# Editing a nanobody against a PqqD family chaperone

The target is a PqqD family peptide modification chaperone from an unclassified Sphingomonas: MFVRSPSALWTELDGQFMLMNIENGSYYEMAGIGGAIWQMLETPQSEAELIEAILSRYDVERDQCTRDVRAFLDKLVATHVVTEQPDSAGTTAPPAG

The starting binder is a nanobody (VHH): DVQLVESGGGLVQPGGSLRLSCAASGRTSSITFMGWFRQAPGKAREFVVAILGSGRTLDAVSLEGRFTISRDNAKNTVYLQINSLRPEDTAVYYCASALRSGRRGYFEIEGDFYWGQGTLVTVSS

Computed backbone of the complex, before any changes:
């Protein structure tokens, strides 16, 4: 599950988002698909949920969308603009491996 | 890179006014965003106002229009006019600027965010 980091500050103007992490100096501008993902991350979302939402709204191929969403989320997590959380349905069962 | 220098902070009485200045130098042509943030003692740094490269301005809704940003492009300087000062406006005020780095991903344009050293505003009778 992915969600906006509490450390992220952001604003929106005319469908464009400007995001920053005031602690580390990272800055992003995004619109279109990136903006849509940012809006969805107001609440926790899985990677799969994000991919399916994009595929339903935009004319993009699944494999390319999957790669682009993963790369996008990895970057935002690495710069602490997005936080990765355990899934809410996460099991407390012992790991299989 | 960009260097930001604030000035104009000080001690003022409630109901007073103050104007802060922030001069930018360096790679000022890459600036997409300039603005002001503040940090009161024991609180998180918060957004106050900004001006975009387009000239559009944004302000924090909770500040009720008491904070106005303006820009002098010839001097690469932005100003923060603070009116009707209240004790809760006491904070360190930081000038900030965003520059695009030229890097981009599939969904985003990347950049860096720069801060000045801050200027203290104290509102006290």
């Amino acid at each position: 599950m992915f969600v906006r980091s509490p450390s992220a500050l952001w604003t929106e103007l005319d469908g464009q988002f400007m995001l920053m992490n005031i602690e580390n100096g990272s800055y992003y501008e995004m619109a279109g698909i990136g903006g849509a993902i940012w809006q969805m991350l107001e609440t926790p979302q899985s990677e799969a949920e994000l991919i399916e939402a994009i595929l339903s709204r935009y004319d993009v191929e699944r494999d390319q969308c999957t790669r682009d969403v993963r790369a996008f989320l990895d970057k935002l997590v690495a710069t602490h603009v997005v936080t990765e959380q355990p899934d809410s349905a996460g099991t407390t069962a012992p790991p299989a491996g | 890179d960009v260097q930001l220098v604030e000035s104009g902070g000080g001690l003022v009485q409630p109901g007073g006014s103050l104007r802060l200045s922030c001069a930018a130098s360096g790679r000022t042509s890459s600036i997409t965003f300039m603005g002001w943030f503040r940090q009161a003692p024991g609180k998180a740094r918060e957004f106050v106002v900004a001006i975009l490269g387009s000239g559009r301005t944004l302000d924090a809704v909770s500040l009720e229009g008491r904070f106005t940003i303006s820009r002098d492009n010839a001097k690469n300087t932005v100003y923060l006019q603070i009116n009707s000062l209240r004790p809760e406006d006491t904070a360190v005020y930081y000038c900030a600027s965003a520059l695009r780095s030229g890097r981009r991903g599939y969904f985003e344009i990347e950049g860096d965010f720069y801060w000045g050293q801050g200027t203290l505003v104290t509102v006290s009778s």

The site spans the target's strands, including Leu9 to Leu13 and Gly25 to Met30, and a helical pocket lined by Ile33, Ile37, Val69 and Phe72. The binder's CDR3 pairs with the second stretch through backbone hydrogen bonds and reaches into the pocket. Numbering is sequential along each chain and follows no antibody scheme.

All structures and outcomes here are computed rather than measured, so read each binding effect as a prediction. Each step edits the parent, the best binder so far.

## 1. F107H + I109V

Binder Phe107 fills the helical pocket, while Ile109 pairs backbones with target Glu29. The variant ranks far worse and yields no reliable pose. A polar ring may suit the hydrophobic pocket poorly, though this step cannot separate the edits.

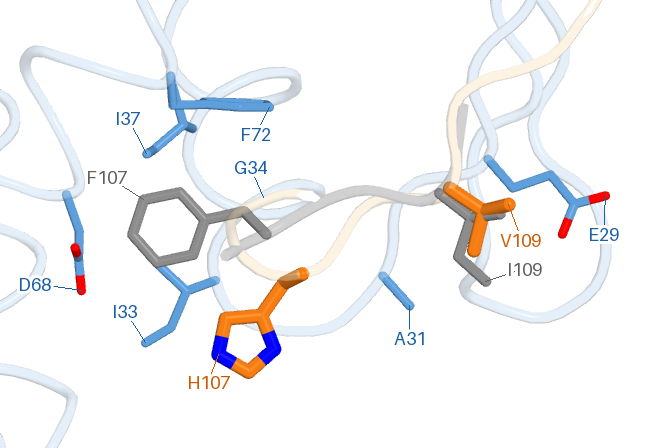
F107H + I109V near target Glu29, Ile33 and Phe72, with old side chains gray, new ones orange and target residues blue. The close-ups each come from a single predicted structure, whose polar contacts are dashed; the discussion ignores those that don't recur across predictions.

## 2. L58F + R100H

Binder Leu58 grazes target Thr11 and Leu13, and Arg100 forms a salt bridge with target Glu29. Predicted affinity is about unchanged, so the parent stays. Phe58 rests against target Thr11 and Met18, while His100 hydrogen bonds to Glu29. Either the salt bridge matters little or the edits offset each other.

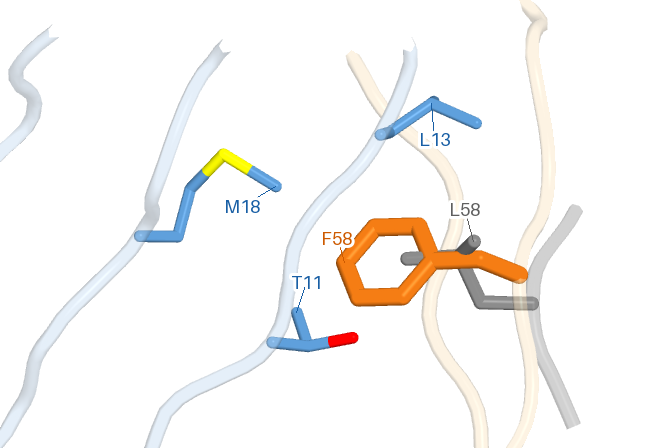
L58F beside target Thr11, Leu13 and Met18.

## 3. G105Q + F107I

Binder Gly105 lies just within reach of target Lys75, and Phe107 occupies the pocket. This pair comes out far behind in the prediction, without a dependable complex. Isoleucine is hydrophobic but may not fill the space of a flat ring; losing glycine could also strain the loop.

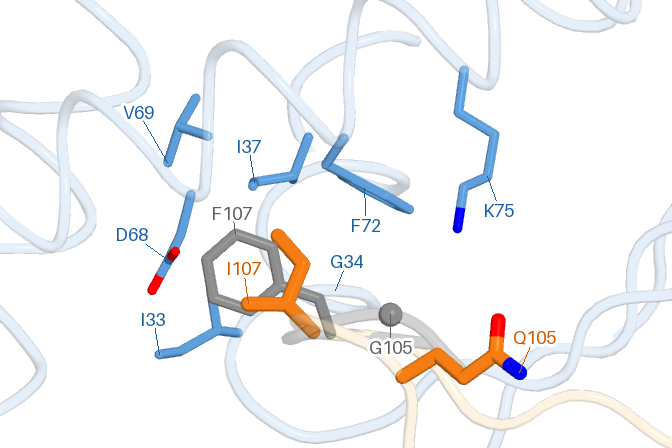
G105Q + F107I near target Ile33, Phe72 and Lys75.

## 4. E108F + F113G

Binder Glu108 touches target Tyr28, Met30 and Phe72 and pairs its charge with Lys75. Binder Phe113 covers target Met20, Gly25 and Tyr27. The variant is predicted to bind more weakly. Phe108 keeps those neighbors but loses the salt bridge, and Gly113 retains only the backbone hydrogen bond to Gly25. Either loss could explain the drop.

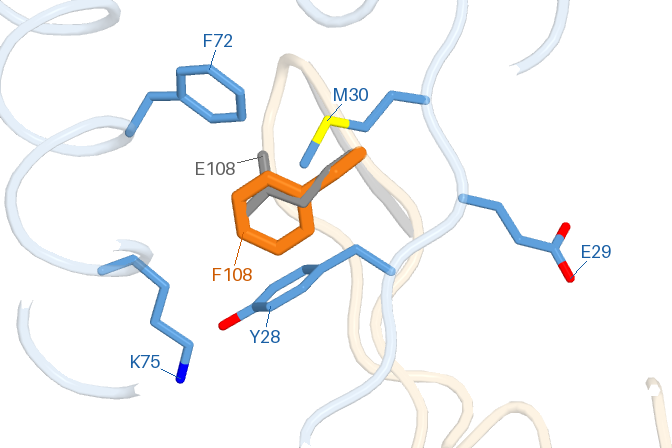
E108F among target Tyr28, Met30, Phe72 and Lys75.

## 5. A98S + E108D

Binder Ala98 sits against target Tyr27, and Glu108 reaches past target Tyr28 to Lys75. The result ranks worse. Ser98 still meets Tyr27, and Asp108 keeps the salt bridge but leaves Tyr28. Length may therefore matter alongside charge, although serine's polarity could also cost something.

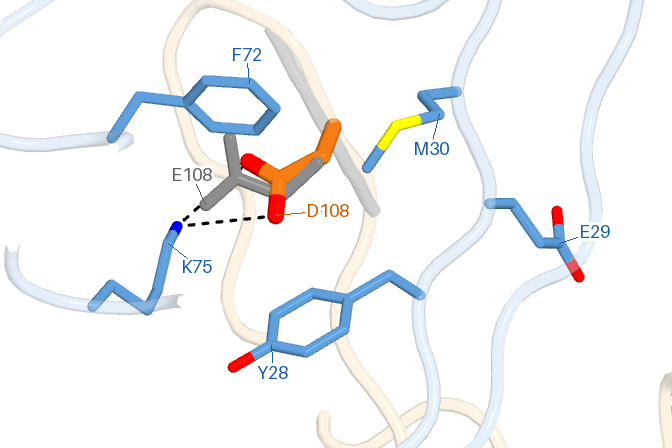
E108D near target Tyr28, Phe72 and Lys75.

## 6. L58R + Y106H

Binder Leu58 only brushes target Thr11 and Leu13, while Tyr106 leans on target Asp68. Predicted affinity is higher, and both edits enter the parent. Arg58 lies along target Glu12 and Leu13 and hydrogen bonds to the Glu12 backbone; His106 keeps the Asp68 contact. A long donor reaching the strand is a plausible source of the gain, but neither edit is tested alone.

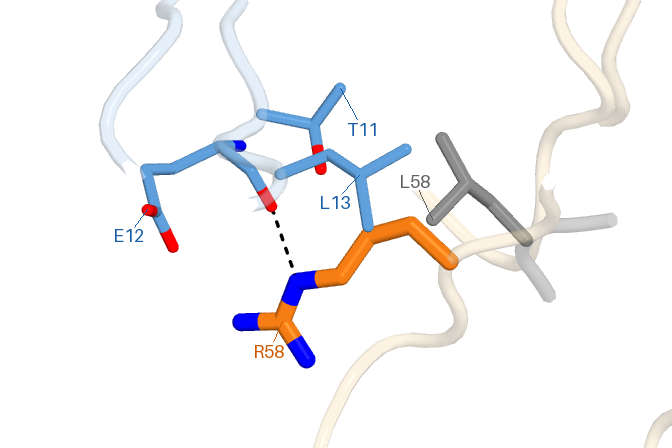
L58R beside target Thr11, Glu12 and Leu13.

## 7. E110V + F113Y

Binder Glu110 contacts target Tyr28 and makes a salt bridge with Lys75. Binder Phe113 lies over target Met20 and Tyr27. The variant ranks far worse and cannot be placed with confidence. Valine removes a charge partner for the lysine, and tyrosine's hydroxyl may crowd its surroundings.

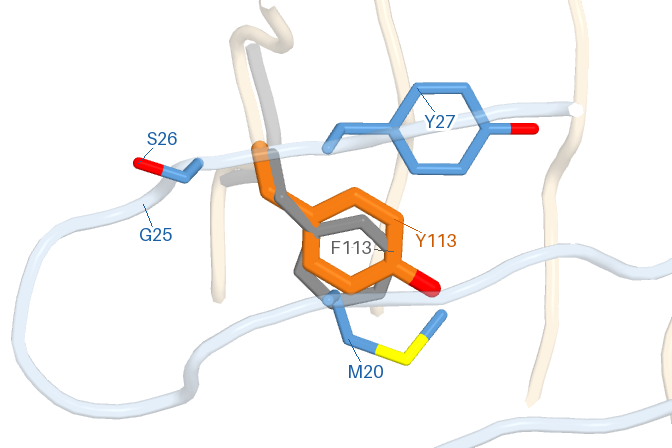
F113Y laid onto the parent's pose, near target Met20, Gly25 and Tyr27.

## 8. R58Y + G111R

Binder Arg58 bonds to the backbone of target Glu12, and Gly111 to that of target Tyr27. Predicted affinity is much lower. Tyr58 loses its bond and meets target Leu9 instead. Arg111 keeps the pairing and presses on Tyr27, but binder Thr32 loses target Tyr27 and Glu29. Bulk at 111 may push CDR1 aside.

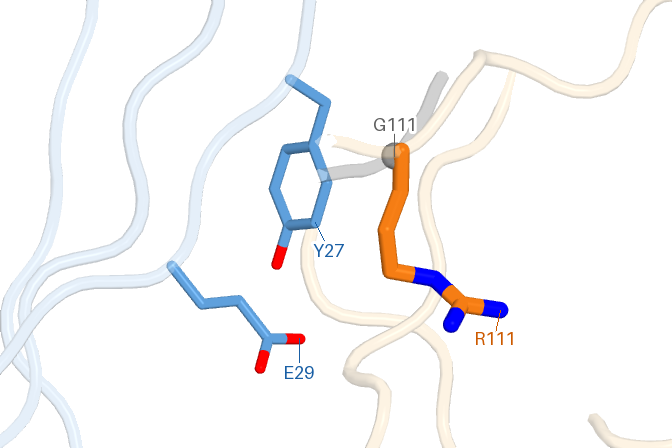
G111R beside target Tyr27 and Glu29.

## 9. R56Y + F113S

Binder Arg56 touches target Leu13 and forms a salt bridge with Asp14, while Phe113 covers the patch around target Met20. The pair comes out behind in the prediction. The pose shifts: Tyr56 moves to target Leu9, and Ser113 loses the backbone bond to target Gly25 and most of its packing. The original side chains probably help hold the binder in register.

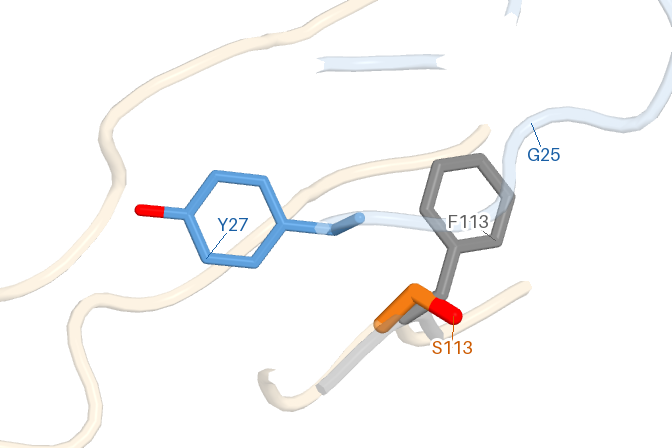
F113S near target Gly25 and Tyr27, with the parent laid onto the new pose.

## 10. I109V + F113L

Binder Ile109 meets target Glu29 through its backbone, and Phe113 rests on target Met20, Gly25 and Tyr27. The variant ranks about level with the parent, which is kept. Both backbone bonds survive, and Leu113 covers the same residues. A sizeable aliphatic side chain apparently can stand in for the ring here.

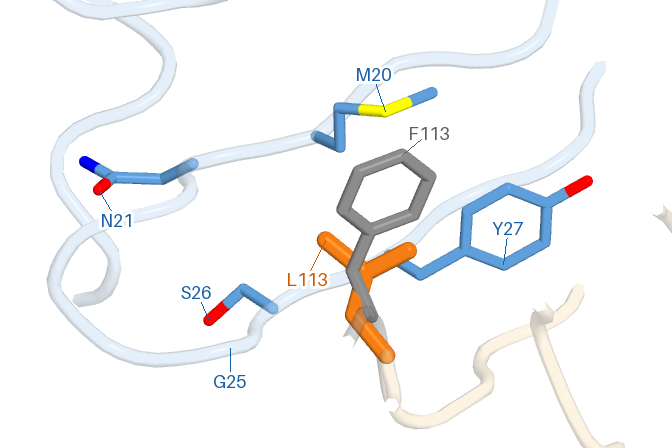
F113L against target Met20, Gly25 and Tyr27.

## 11. F33Y + D112S

Binder Phe33 contacts target Met18, while Asp112 skims target Gly25 and Tyr27. The variant is predicted to bind more tightly and becomes the parent. Tyr33 hydrogen bonds to target Thr11 and nestles against it, Met18 and Met20; Ser112 stays peripheral. The contacts suggest a benefit from adding a hydroxyl while keeping the ring, though removing the charge at 112 may contribute.

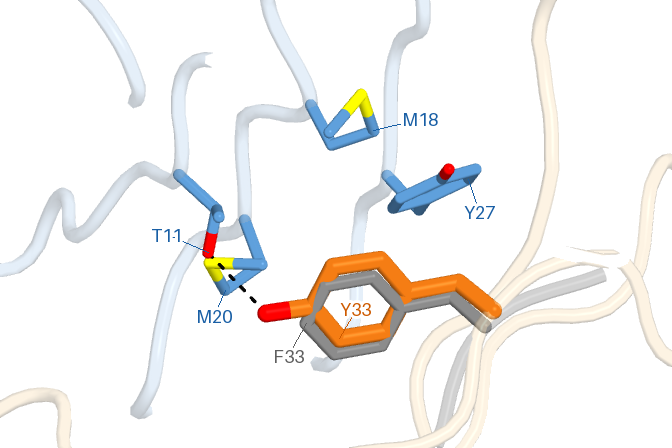
F33Y among target Thr11, Met18 and Met20.

## 12. E108G + F113L

Binder Glu108 spans target Tyr28, Met30, Phe72 and Lys75, and Phe113 sits on target Met20 and Tyr27. This combination ranks far worse. Gly108 has no salt bridge and scarcely any contact, while Leu113 keeps Met20 but loses Tyr27. Since F113L is tolerated in step 10, removing the glutamate is the likelier cause.

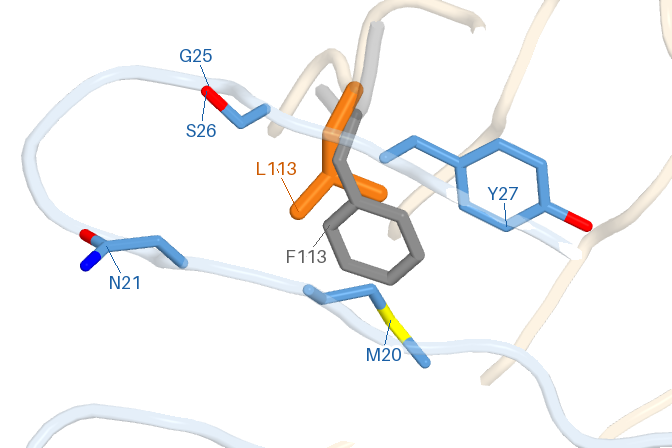
F113L near target Met20, Gly25 and Tyr27.

## 13. H106R + G111L

Binder His106 touches target Asp68, and Gly111 pairs with the backbone of target Tyr27. Predicted binding is much weaker. Arg106 gains a salt bridge to Asp68, and Leu111 adds packing on the target's strands. However, binder Thr32 loses its contacts, as in step 8, and Tyr33 loses its bond to target Thr11. The added contacts seem unable to repay the disturbance to CDR1.

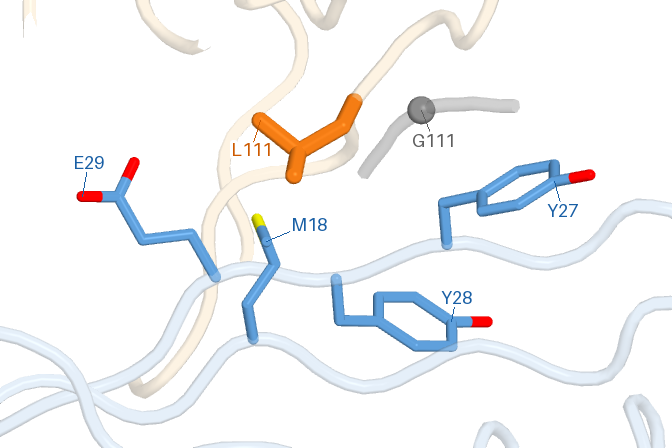
G111L among target Met18, Tyr27, Tyr28 and Glu29.

## 14. T32V + E108P

Binder Thr32 rests on target Tyr27 and hydrogen bonds to Glu29, while Glu108 pairs with target Lys75. The variant falls far behind in the prediction, with no trustworthy pose. Valine lacks the bonding hydroxyl, and proline removes the charge and may distort the loop; either could be responsible.

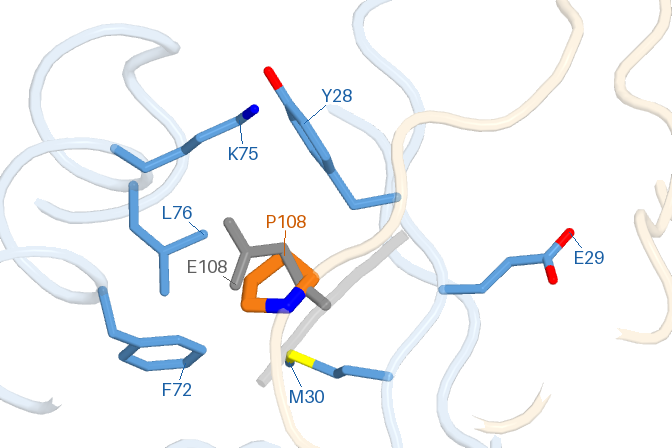
E108P near target Tyr28, Met30, Phe72 and Lys75.

## 15. R56F + F107L

Binder Arg56 makes a salt bridge with target Asp14, and Phe107 fills the helical pocket. Predicted affinity is far lower. Phe56 touches target Leu13 and Asp14 without the charge pairing, and Leu107 no longer reaches target Gly34, Ile37 or Val69. An underfilled pocket and the missing salt bridge are both likely costs.

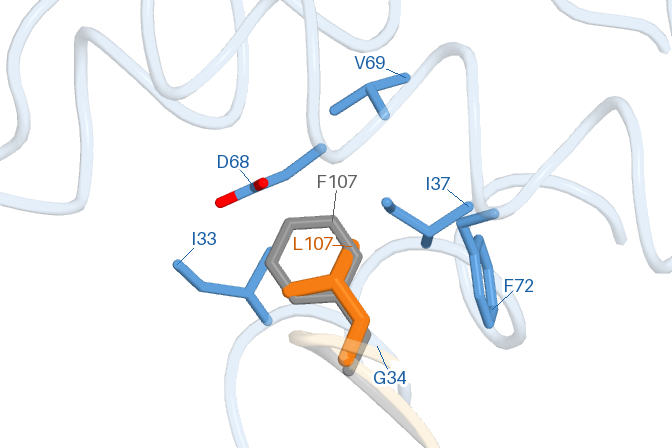
F107L among target Ile33, Ile37, Val69 and Phe72.

## 16. A98P + S112I

Binder Ala98 contacts target Tyr27, and Ser112 lightly touches target Gly25 and Tyr27. The design ranks far worse. The edited residues keep the same contacts, which leaves the drop unexplained locally. Binder Thr32 loses target Tyr27 and Tyr33 loses target Thr11, hinting at a change in loop shape that spreads to CDR1.

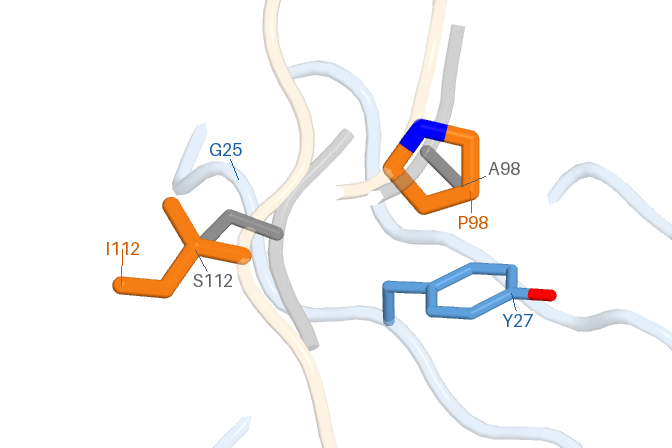
A98P + S112I beside target Gly25 and Tyr27.

## 17. T57L + F107Q

Binder Thr57 makes only glancing contact with target Leu13, whereas Phe107 is seated between the target's helices. The variant is predicted to bind much more weakly, and its placement is uncertain. A flexible, polar glutamine is probably a poor match for the hydrophobic pocket, though an effect of Leu57 cannot be excluded.

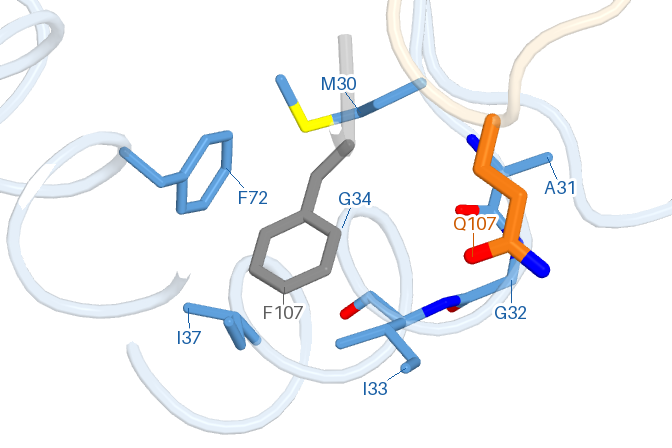
F107Q laid onto the parent's pose, near target Ile33, Ile37 and Phe72.

## 18. R58N + F107H

Binder Arg58 lies along target Thr11 and Leu13 and bonds to the Glu12 backbone. Binder Phe107 reaches target Ile37 and Val69 in the pocket. The variant ranks worse. Asn58 keeps the hydrogen bond without the packing, His107 falls short of Ile37 and Val69, and binder Tyr33 loses target Thr11. Looser packing at both sites may account for the decline.

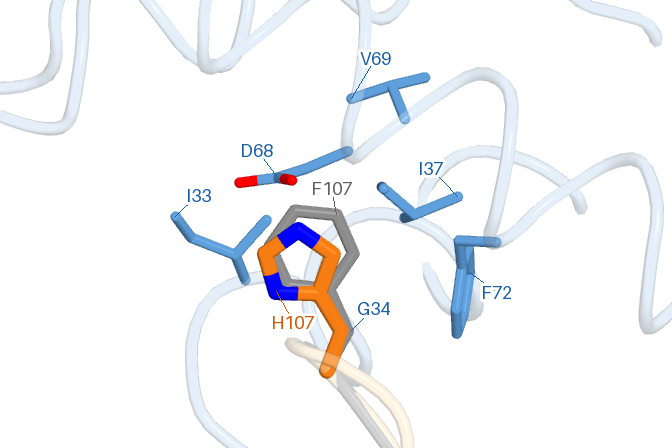
F107H among target Ile33, Ile37, Val69 and Phe72.

## What the target asks of a binder

The best design is the parent from step 11, which carries F33Y + L58R + Y106H + D112S. It ranks far better than the start and has a confidently modeled interface.

Its sequence is: DVQLVESGGGLVQPGGSLRLSCAASGRTSSITYMGWFRQAPGKAREFVVAILGSGRTRDAVSLEGRFTISRDNAKNTVYLQINSLRPEDTAVYYCASALRSGRRGHFEIEGSFYWGQGTLVTVSS

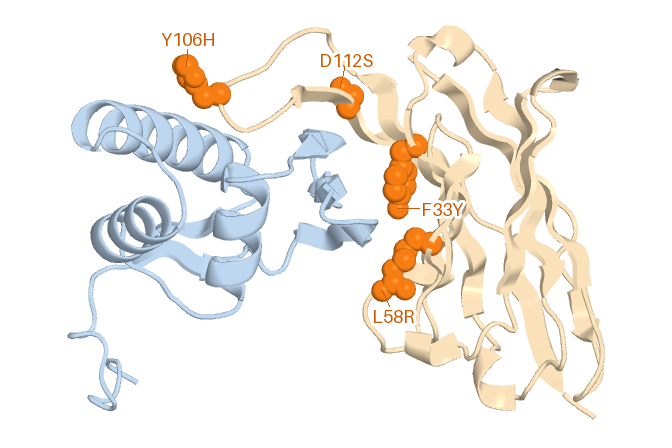
The final complex, with the target pale blue, the binder pale orange and the side chains changed by F33Y + L58R + Y106H + D112S as orange spheres.

The predictions favor a CDR3 whose backbone at 109, 111 and 113 pairs with target Glu29, Tyr27 and Gly25. Around that pairing, they favor phenylalanine at binder 107 to fill the helical pocket, glutamates at 108 and 110 to meet target Tyr28 and Lys75, and a large hydrophobic residue at 113, where leucine can replace phenylalanine.

Along target Thr11 to Asp14, the preferred designs combine packing with polar contacts: binder Tyr33 bonds to Thr11, Arg58 reaches the Glu12 backbone and Arg56 pairs with Asp14. Because every step changes two residues, these individual preferences remain inferences.

The predictions disfavor smaller or polar residues at binder 107, shortening or neutralizing the glutamates, tiny side chains at 113, bulk in place of Gly111 and proline at 98 or 108. They also weigh against new contacts that come at the expense of those made by binder Thr32 and Tyr33.